Scientist: The target is a ribosomal protein eL8/eL30/eS12/Gadd45 domain-containing protein from Bacillota.

Target sequence: MSLESLRTARKTVGAKQTLKAMKRNEVSAIYLAKDSDEAVVRPLADCAAQADIVVDSTYTMEELGEACRIKVKAAAVGLLK

Starting nanobody: QVQLQESGGGLVQPGGSLRLSCAASGFTFSDSFMYWVRQAPEKGLEWVSTIYGKEALAYYKDSVKGRFTVSRDNAKNTLYLQMNSLKPEDAAQYYCATGEEDGPPFAYRGQGTQVTVSS

Structure prediction before any mutation:
Amino acid sequence: MSLESLRTARKTVGAKQTLKAMKRNEVSAIYLAKDSDEAVVRPLADCAAQADIVVDSTYTMEELGEACRIKVKAAAVGLLK
Amino acid sequence: QVQLQESGGGLVQPGGSLRLSCAASGFTFSDSFMYWVRQAPEKGLEWVSTIYGKEALAYYKDSVKGRFTVSRDNAKNTLYLQMNSLKPEDAAQYYCATGEEDGPPFAYRGQGTQVTVSS
């Protein structure tokens, strides 16, 4: 998956918001920042594996934050169905 | 005001067990991410376990998986870490931790409780 997908998509930004949406079955795919703390992203990775949600782990927190047009880094982004 | 207080540490032999407790107040405990982290002398803070939500979904660092069990009692606002099959490398100051939704995960910690494993 590309960062270009984030420009126009309905999305969640941040690990907590993304995990909450995943638990509600509202997420089709996630980005997990490759430089994020394991404590933060591990719940999302495990949830994605159980739900067969596509995971992209190729981008940094800074790249995800910039792609989502926020002034902060983002540990995770979820694409909403 | 977020307050966290760890207890239950002590001295054990390799292969022994300990159960740590963390009393929590000042935030909505039952719907929070809570963590156990540890710090050995001259080392940085190391993540051990995460527990999330009312379902008590638990996640572990690979080196402790199968030996440690995190749990929570929402009625008592208390977080637990059951540590079995302890190894010398598990010796550390153990902290429970939490953070605000948009902040660092370990922003709030207690004073910690010491776990010592001696042969």

All structures and effects here come from a model's assessment of the predicted interface, not from measurement.

The first mutant is L57W, numbering sequentially along each chain. In the binder's CDR2, Leu57 rests against target Lys23. What does tryptophan do?

Colleague: Predicted binding is much stronger. Trp57 touches target Leu19 as well as Lys23, probably because its broad ring covers more of that helix, although binder Tyr52 loses Leu19. This becomes the parent sequence.

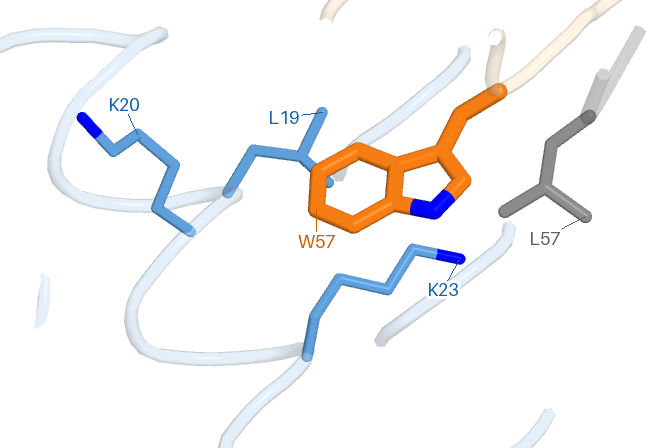
L57W beside target Leu19, Lys20 and Lys23, with the old side chain gray, the new one orange and target residues blue. These views use one predicted model apiece and draw its polar contacts as dashes; a bond that most other predictions lack is treated as absent in the text.

Scientist: What about W57D+P105Y? Besides that tryptophan, it replaces CDR3's Pro105, which touches target Asp37 and Val40.

Colleague: The calculation strongly disfavors it. The binder shifts, Asp57 forms a salt bridge with target Lys23 but loses Leu19, and Tyr105 trades target Asp37 for Lys16. Lost nonpolar contact may contribute, but either substitution could be responsible.

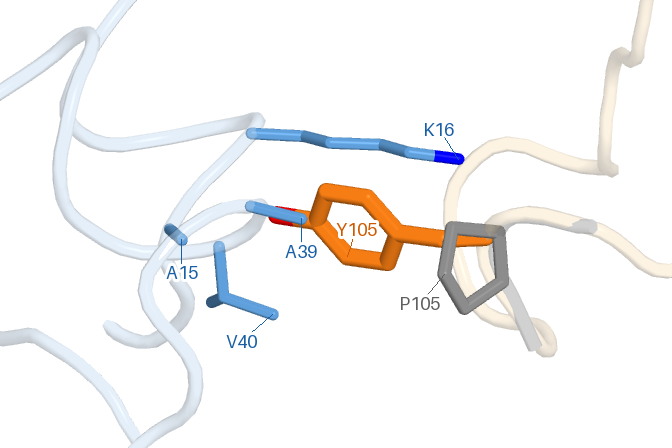
P105Y near target Lys16 and Val40, with the old binder laid onto the new pose.

Scientist: Y59F+P105D changes the same proline and CDR2's Tyr59, which lies against target Pro43 and Asp46. How does it fare?

Colleague: The predicted effect is negative. Phe59 adds target Cys47, and Asp105 pairs with target Lys16. The pose moves, however, and binder Asp31 and Thr50 lose their bonds to target Lys16 and Ala39, which may outweigh those gains.

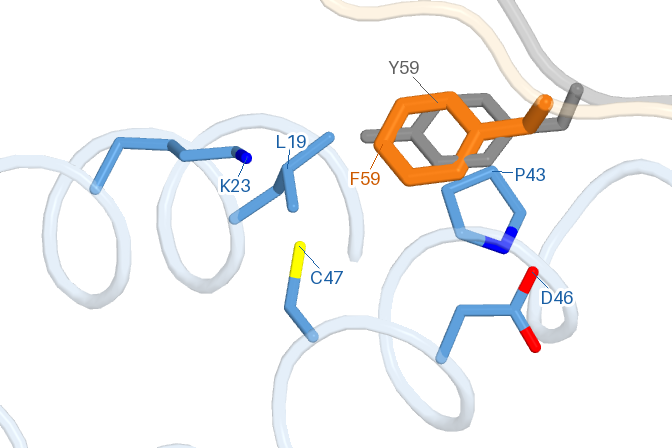
Y59F beside target Pro43, Asp46 and Cys47.

Scientist: And W57E+P105K, replacing the ring on target Leu19 and Lys23 and the proline on target Asp37 and Val40?

Colleague: Predicted binding is much weaker. Salt bridges form with target Lys23 and Asp37, but these positions give up Leu19 and Val40. Exposed charge pairs seem a poor exchange for hydrophobic packing.

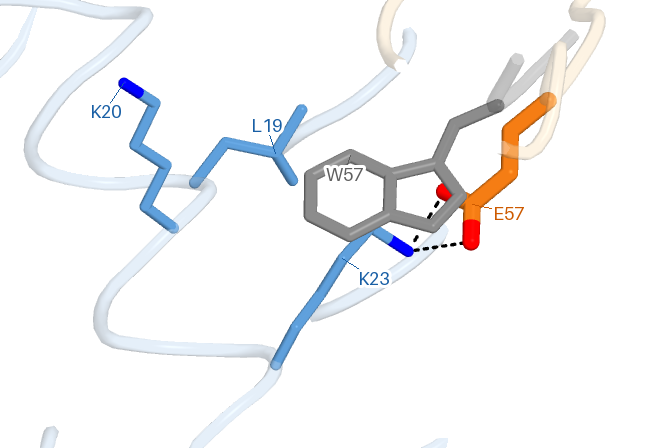
W57E beside target Leu19, Lys20 and Lys23.

Scientist: In F33T+Y52F, CDR1's Phe33 starts against target Lys16 and Leu19, and CDR2's Tyr52 against target Lys16 and Lys20. What happens?

Colleague: The pair is heavily disfavored by the calculation. The model cannot place the binder reliably, so contacts offer no explanation.

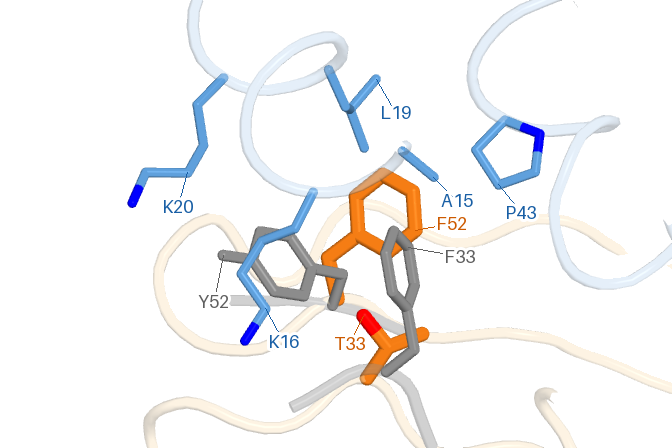
F33T+Y52F laid onto the parent's pose, near target Lys16, Leu19 and Lys20.

Scientist: What does G53D do? Gly53 in CDR2 has no consistent target contact.

Colleague: Predicted binding is weaker. Asp53 finds no steady partner either, and binder Phe106 loses target Asp37. The local contacts leave the cause unclear.

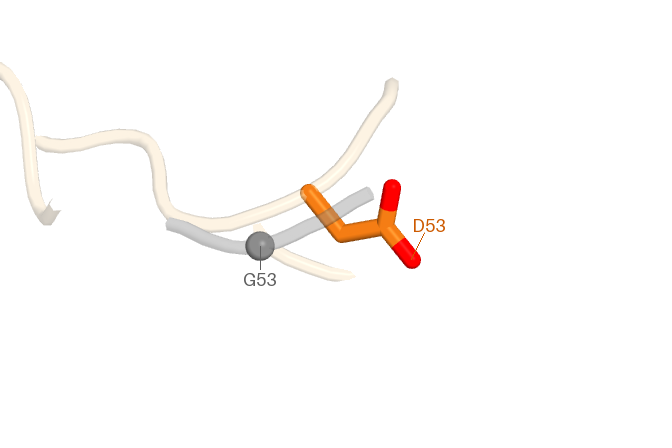
G53D, with no target residue close enough to be drawn.

Scientist: Y52W+F106K changes the tyrosine on target Lys16 and Lys20, plus CDR3's Phe106, which touches target Asp37 and Ala39. What is the effect?

Colleague: The predicted effect is strongly negative. Trp52 keeps both lysines, while Lys106 pairs with target Asp37 but leaves Ala39. Binder Asp31, Phe33 and Tyr59 also lose contacts, suggesting a poorer overall fit.

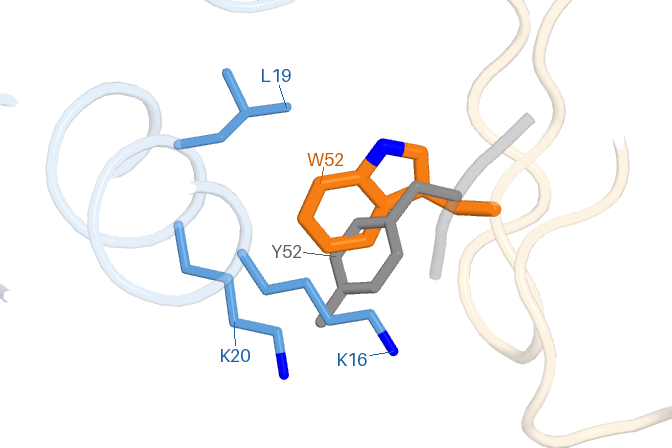
Y52W beside target Lys16, Leu19 and Lys20.

Scientist: How about F33V+G53D, replacing the phenylalanine on target Lys16 and Leu19 and the glycine with no steady partner?

Colleague: The calculation favors it, and it becomes the parent sequence. Val33 only grazes target Lys16, while Asp53 forms salt bridges with target Lys16 and Lys20. Binder Glu55 also pairs with Lys20, and binder Tyr52 gains target Leu19 and Pro43, though a few other contacts go. Since G53D alone is disfavored, the smaller valine may let the aspartate reach the lysines.

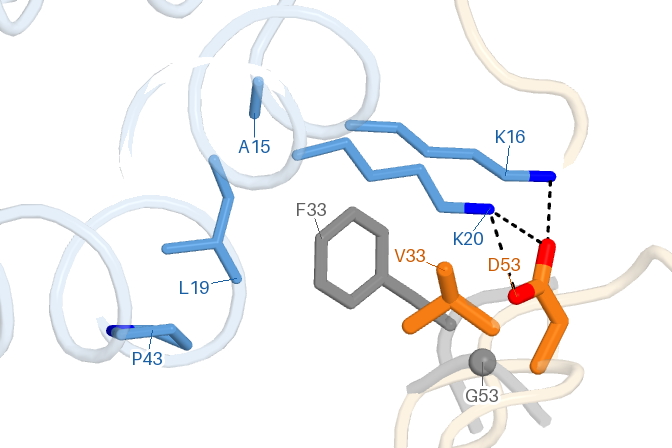
F33V+G53D near target Lys16, Leu19 and Lys20.

Scientist: Binder Tyr52 now touches target Lys16, Leu19 and Pro43. What about Y52F alone?

Colleague: It weakens predicted binding. Phe52 retains target Leu19 and Pro43 but loses Lys16, and binder Glu55 loses its salt bridge. The hydroxyl may help organize this polar edge.

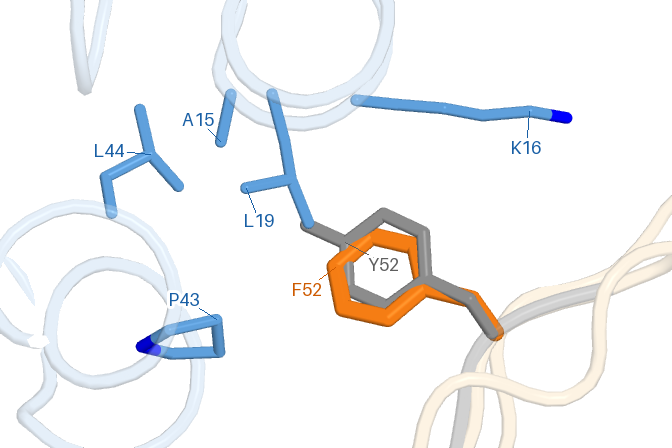
Y52F beside target Lys16, Leu19 and Pro43.

Scientist: E101R changes CDR3's Glu101, which lies against target Lys16. How does that go?

Colleague: It is strongly disfavored by the calculation, and no dependable pose emerges. Repulsion between arginine and that lysine is a plausible cause.

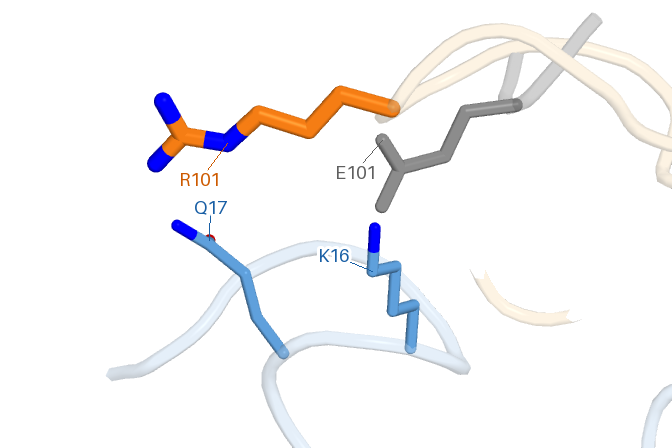
E101R near target Lys16 and Gln17.

Scientist: T50V+E101H changes that glutamate and CDR2's Thr50, which hydrogen-bonds to the target's Ala39 backbone and touches its Pro43. What follows?

Colleague: Predicted binding is far weaker, with the binder's placement uncertain. Valine cannot make that hydrogen bond and histidine removes a negative charge, but their contributions cannot be separated.

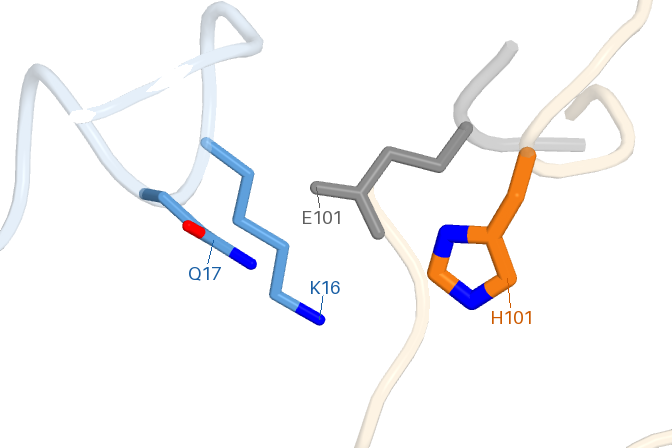
E101H laid onto the parent's pose, near target Lys16 and Gln17.

Scientist: And Y59Q? Binder Tyr59 now touches target Leu19 and Pro43 and hydrogen-bonds to target Lys23.

Colleague: The predicted effect is large and negative. There is no reliable structure to inspect, but glutamine probably cannot replace a ring spanning two nonpolar residues.

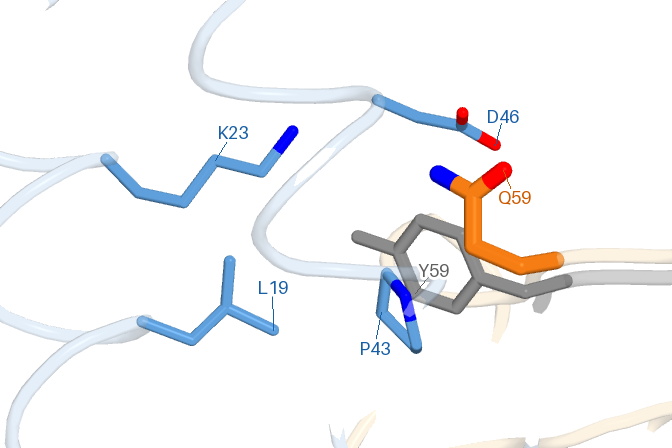
Y59Q near target Leu19, Lys23 and Pro43.

Scientist: What of Y35H+F106R? CDR1's Tyr35 touches target Ala39, and binder Phe106 covers target Asp37 and Ala39.

Colleague: The calculation disfavors it by a wide margin. His35 keeps target Ala39, while Arg106 leaves it and pairs with target Asp37. Binder Thr50 and Glu55 lose their polar links. Again, a salt bridge may not repay lost packing.

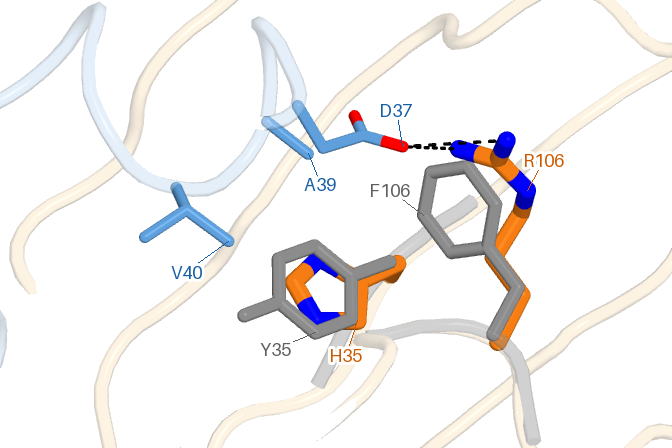
Y35H+F106R beside target Asp37, Ala39 and Val40.

Scientist: D53W+F106K replaces that same phenylalanine and the aspartate paired with target Lys16 and Lys20. What is predicted?

Colleague: Much weaker predicted binding, with no trustworthy pose. Tryptophan cannot form those salt bridges, although the lysine substitution may also contribute.

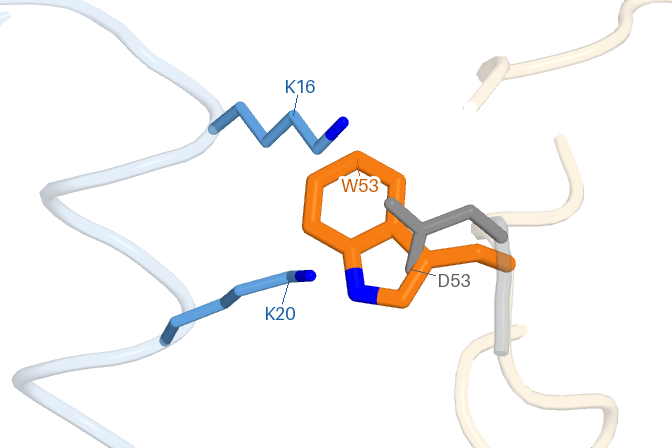
D53W laid onto the parent's pose, near target Lys16 and Lys20.

Scientist: And D53P+Y59K, changing that aspartate and the tyrosine on target Leu19, Lys23 and Pro43?

Colleague: The predicted effect is sharply negative, and the model settles on no clear arrangement. Losing an acid and a ring while adding positive charge near the target's lysines could explain it.

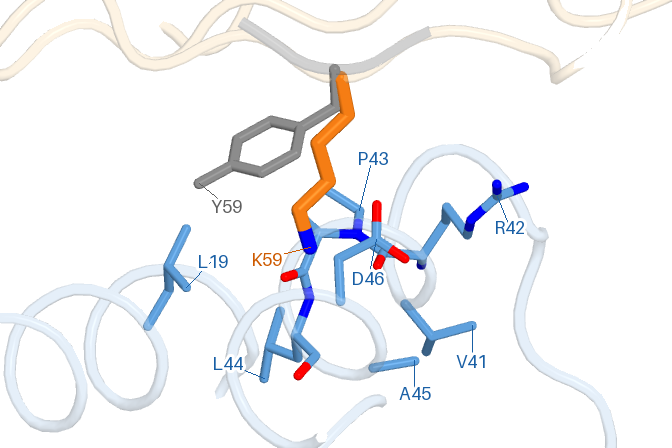
Y59K laid onto the parent's pose, near target Leu19, Pro43 and Asp46.

Scientist: E101D+D102F lies in CDR3, where Glu101 touches target Lys16 and Asp102 has no lasting contact. How does it compare?

Colleague: Predicted binding is stronger, making this the parent sequence. Asp101 only brushes target Lys16, while Phe102 reaches target Val13, Gly14 and Val72. Covering that nonpolar patch is a plausible reason, though neither substitution appears alone.

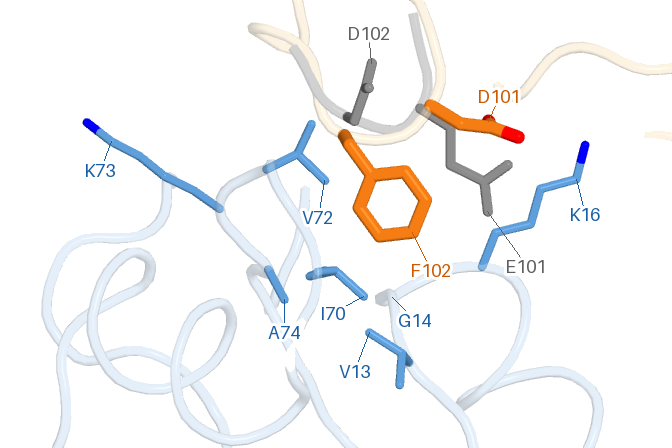
E101D+D102F near target Val13, Gly14, Lys16 and Val72.

Scientist: What about Y52F+W57Q? Binder Tyr52 touches target Lys16, Leu19 and Pro43, and binder Trp57 now spans target Leu19, Lys20 and Lys23.

Colleague: The calculation strongly disfavors the pair. Phe52 loses target Lys16, Gln57 hardly reaches target Leu19, and binder Asp53 loses target Lys20. Y52F alone costs less in an earlier parent, so removing the tryptophan probably adds to the penalty.

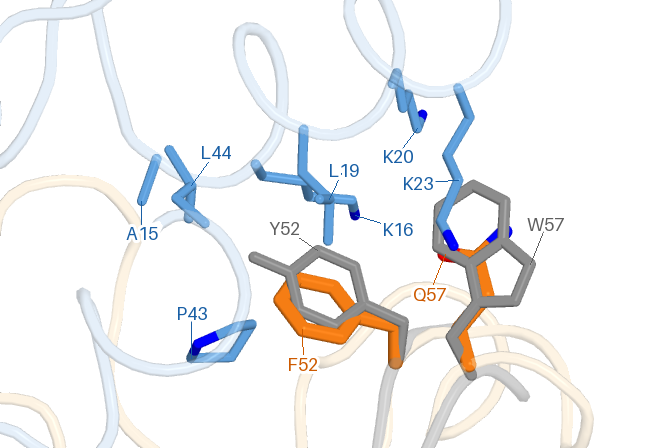
Y52F+W57Q near target Lys16, Leu19, Lys20 and Lys23.

Scientist: P105M+F106L changes the CDR3 pair covering target Asp37, Ala39 and Val40. What happens?

Colleague: Predicted binding becomes much weaker. Met105 keeps only target Val40, Leu106 just skims target Asp37 and Ala39, and binder Phe102 loses target Gly14. Both replacements are nonpolar, so shape appears to matter too.

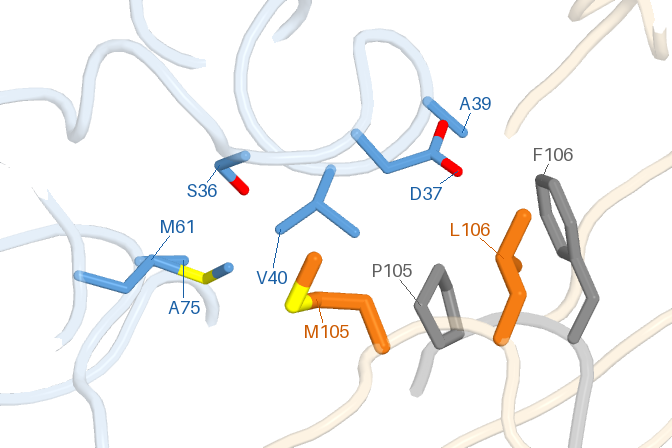
P105M+F106L beside target Asp37, Ala39 and Val40.

Scientist: Which design ranks highest overall?

Colleague: The one carrying F33V+G53D+L57W+E101D+D102F. Its interface is modelled confidently, and its predicted binding is much stronger than the starting nanobody's.

Its sequence: QVQLQESGGGLVQPGGSLRLSCAASGFTFSDSVMYWVRQAPEKGLEWVSTIYDKEAWAYYKDSVKGRFTVSRDNAKNTLYLQMNSLKPEDAAQYYCATGEDFGPPFAYRGQGTQVTVSS

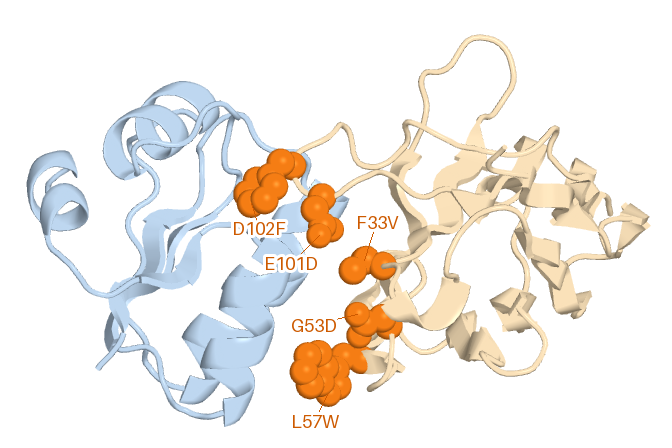
The final complex, with the target pale blue, the binder pale orange and side chains that differ from the start as orange spheres.

Scientist: So what does this target want from a binder?

Colleague: The predictions favor aromatic CDR2 residues, Tyr52, Trp57 and Tyr59, around the target's Leu19, Pro43 and nearby lysines. They favor an acid at binder position 53 facing target Lys16 and Lys20 when the smaller Val33 accompanies it. In CDR3, they favor Phe102 on target Val13, Gly14 and Val72, alongside an acid at binder position 101, with Pro105 and Phe106 over target Asp37, Ala39 and Val40.

The best design also keeps binder Tyr35 and the Thr50 hydroxyl at target Ala39. Framework Trp47 and Asp62 engage target Arg42, although no mutant tests them.

The predictions argue against a positive charge at binder position 101, removing the Tyr52 hydroxyl, and trading well-fitted rings for smaller or charged side chains, even when a new salt bridge forms.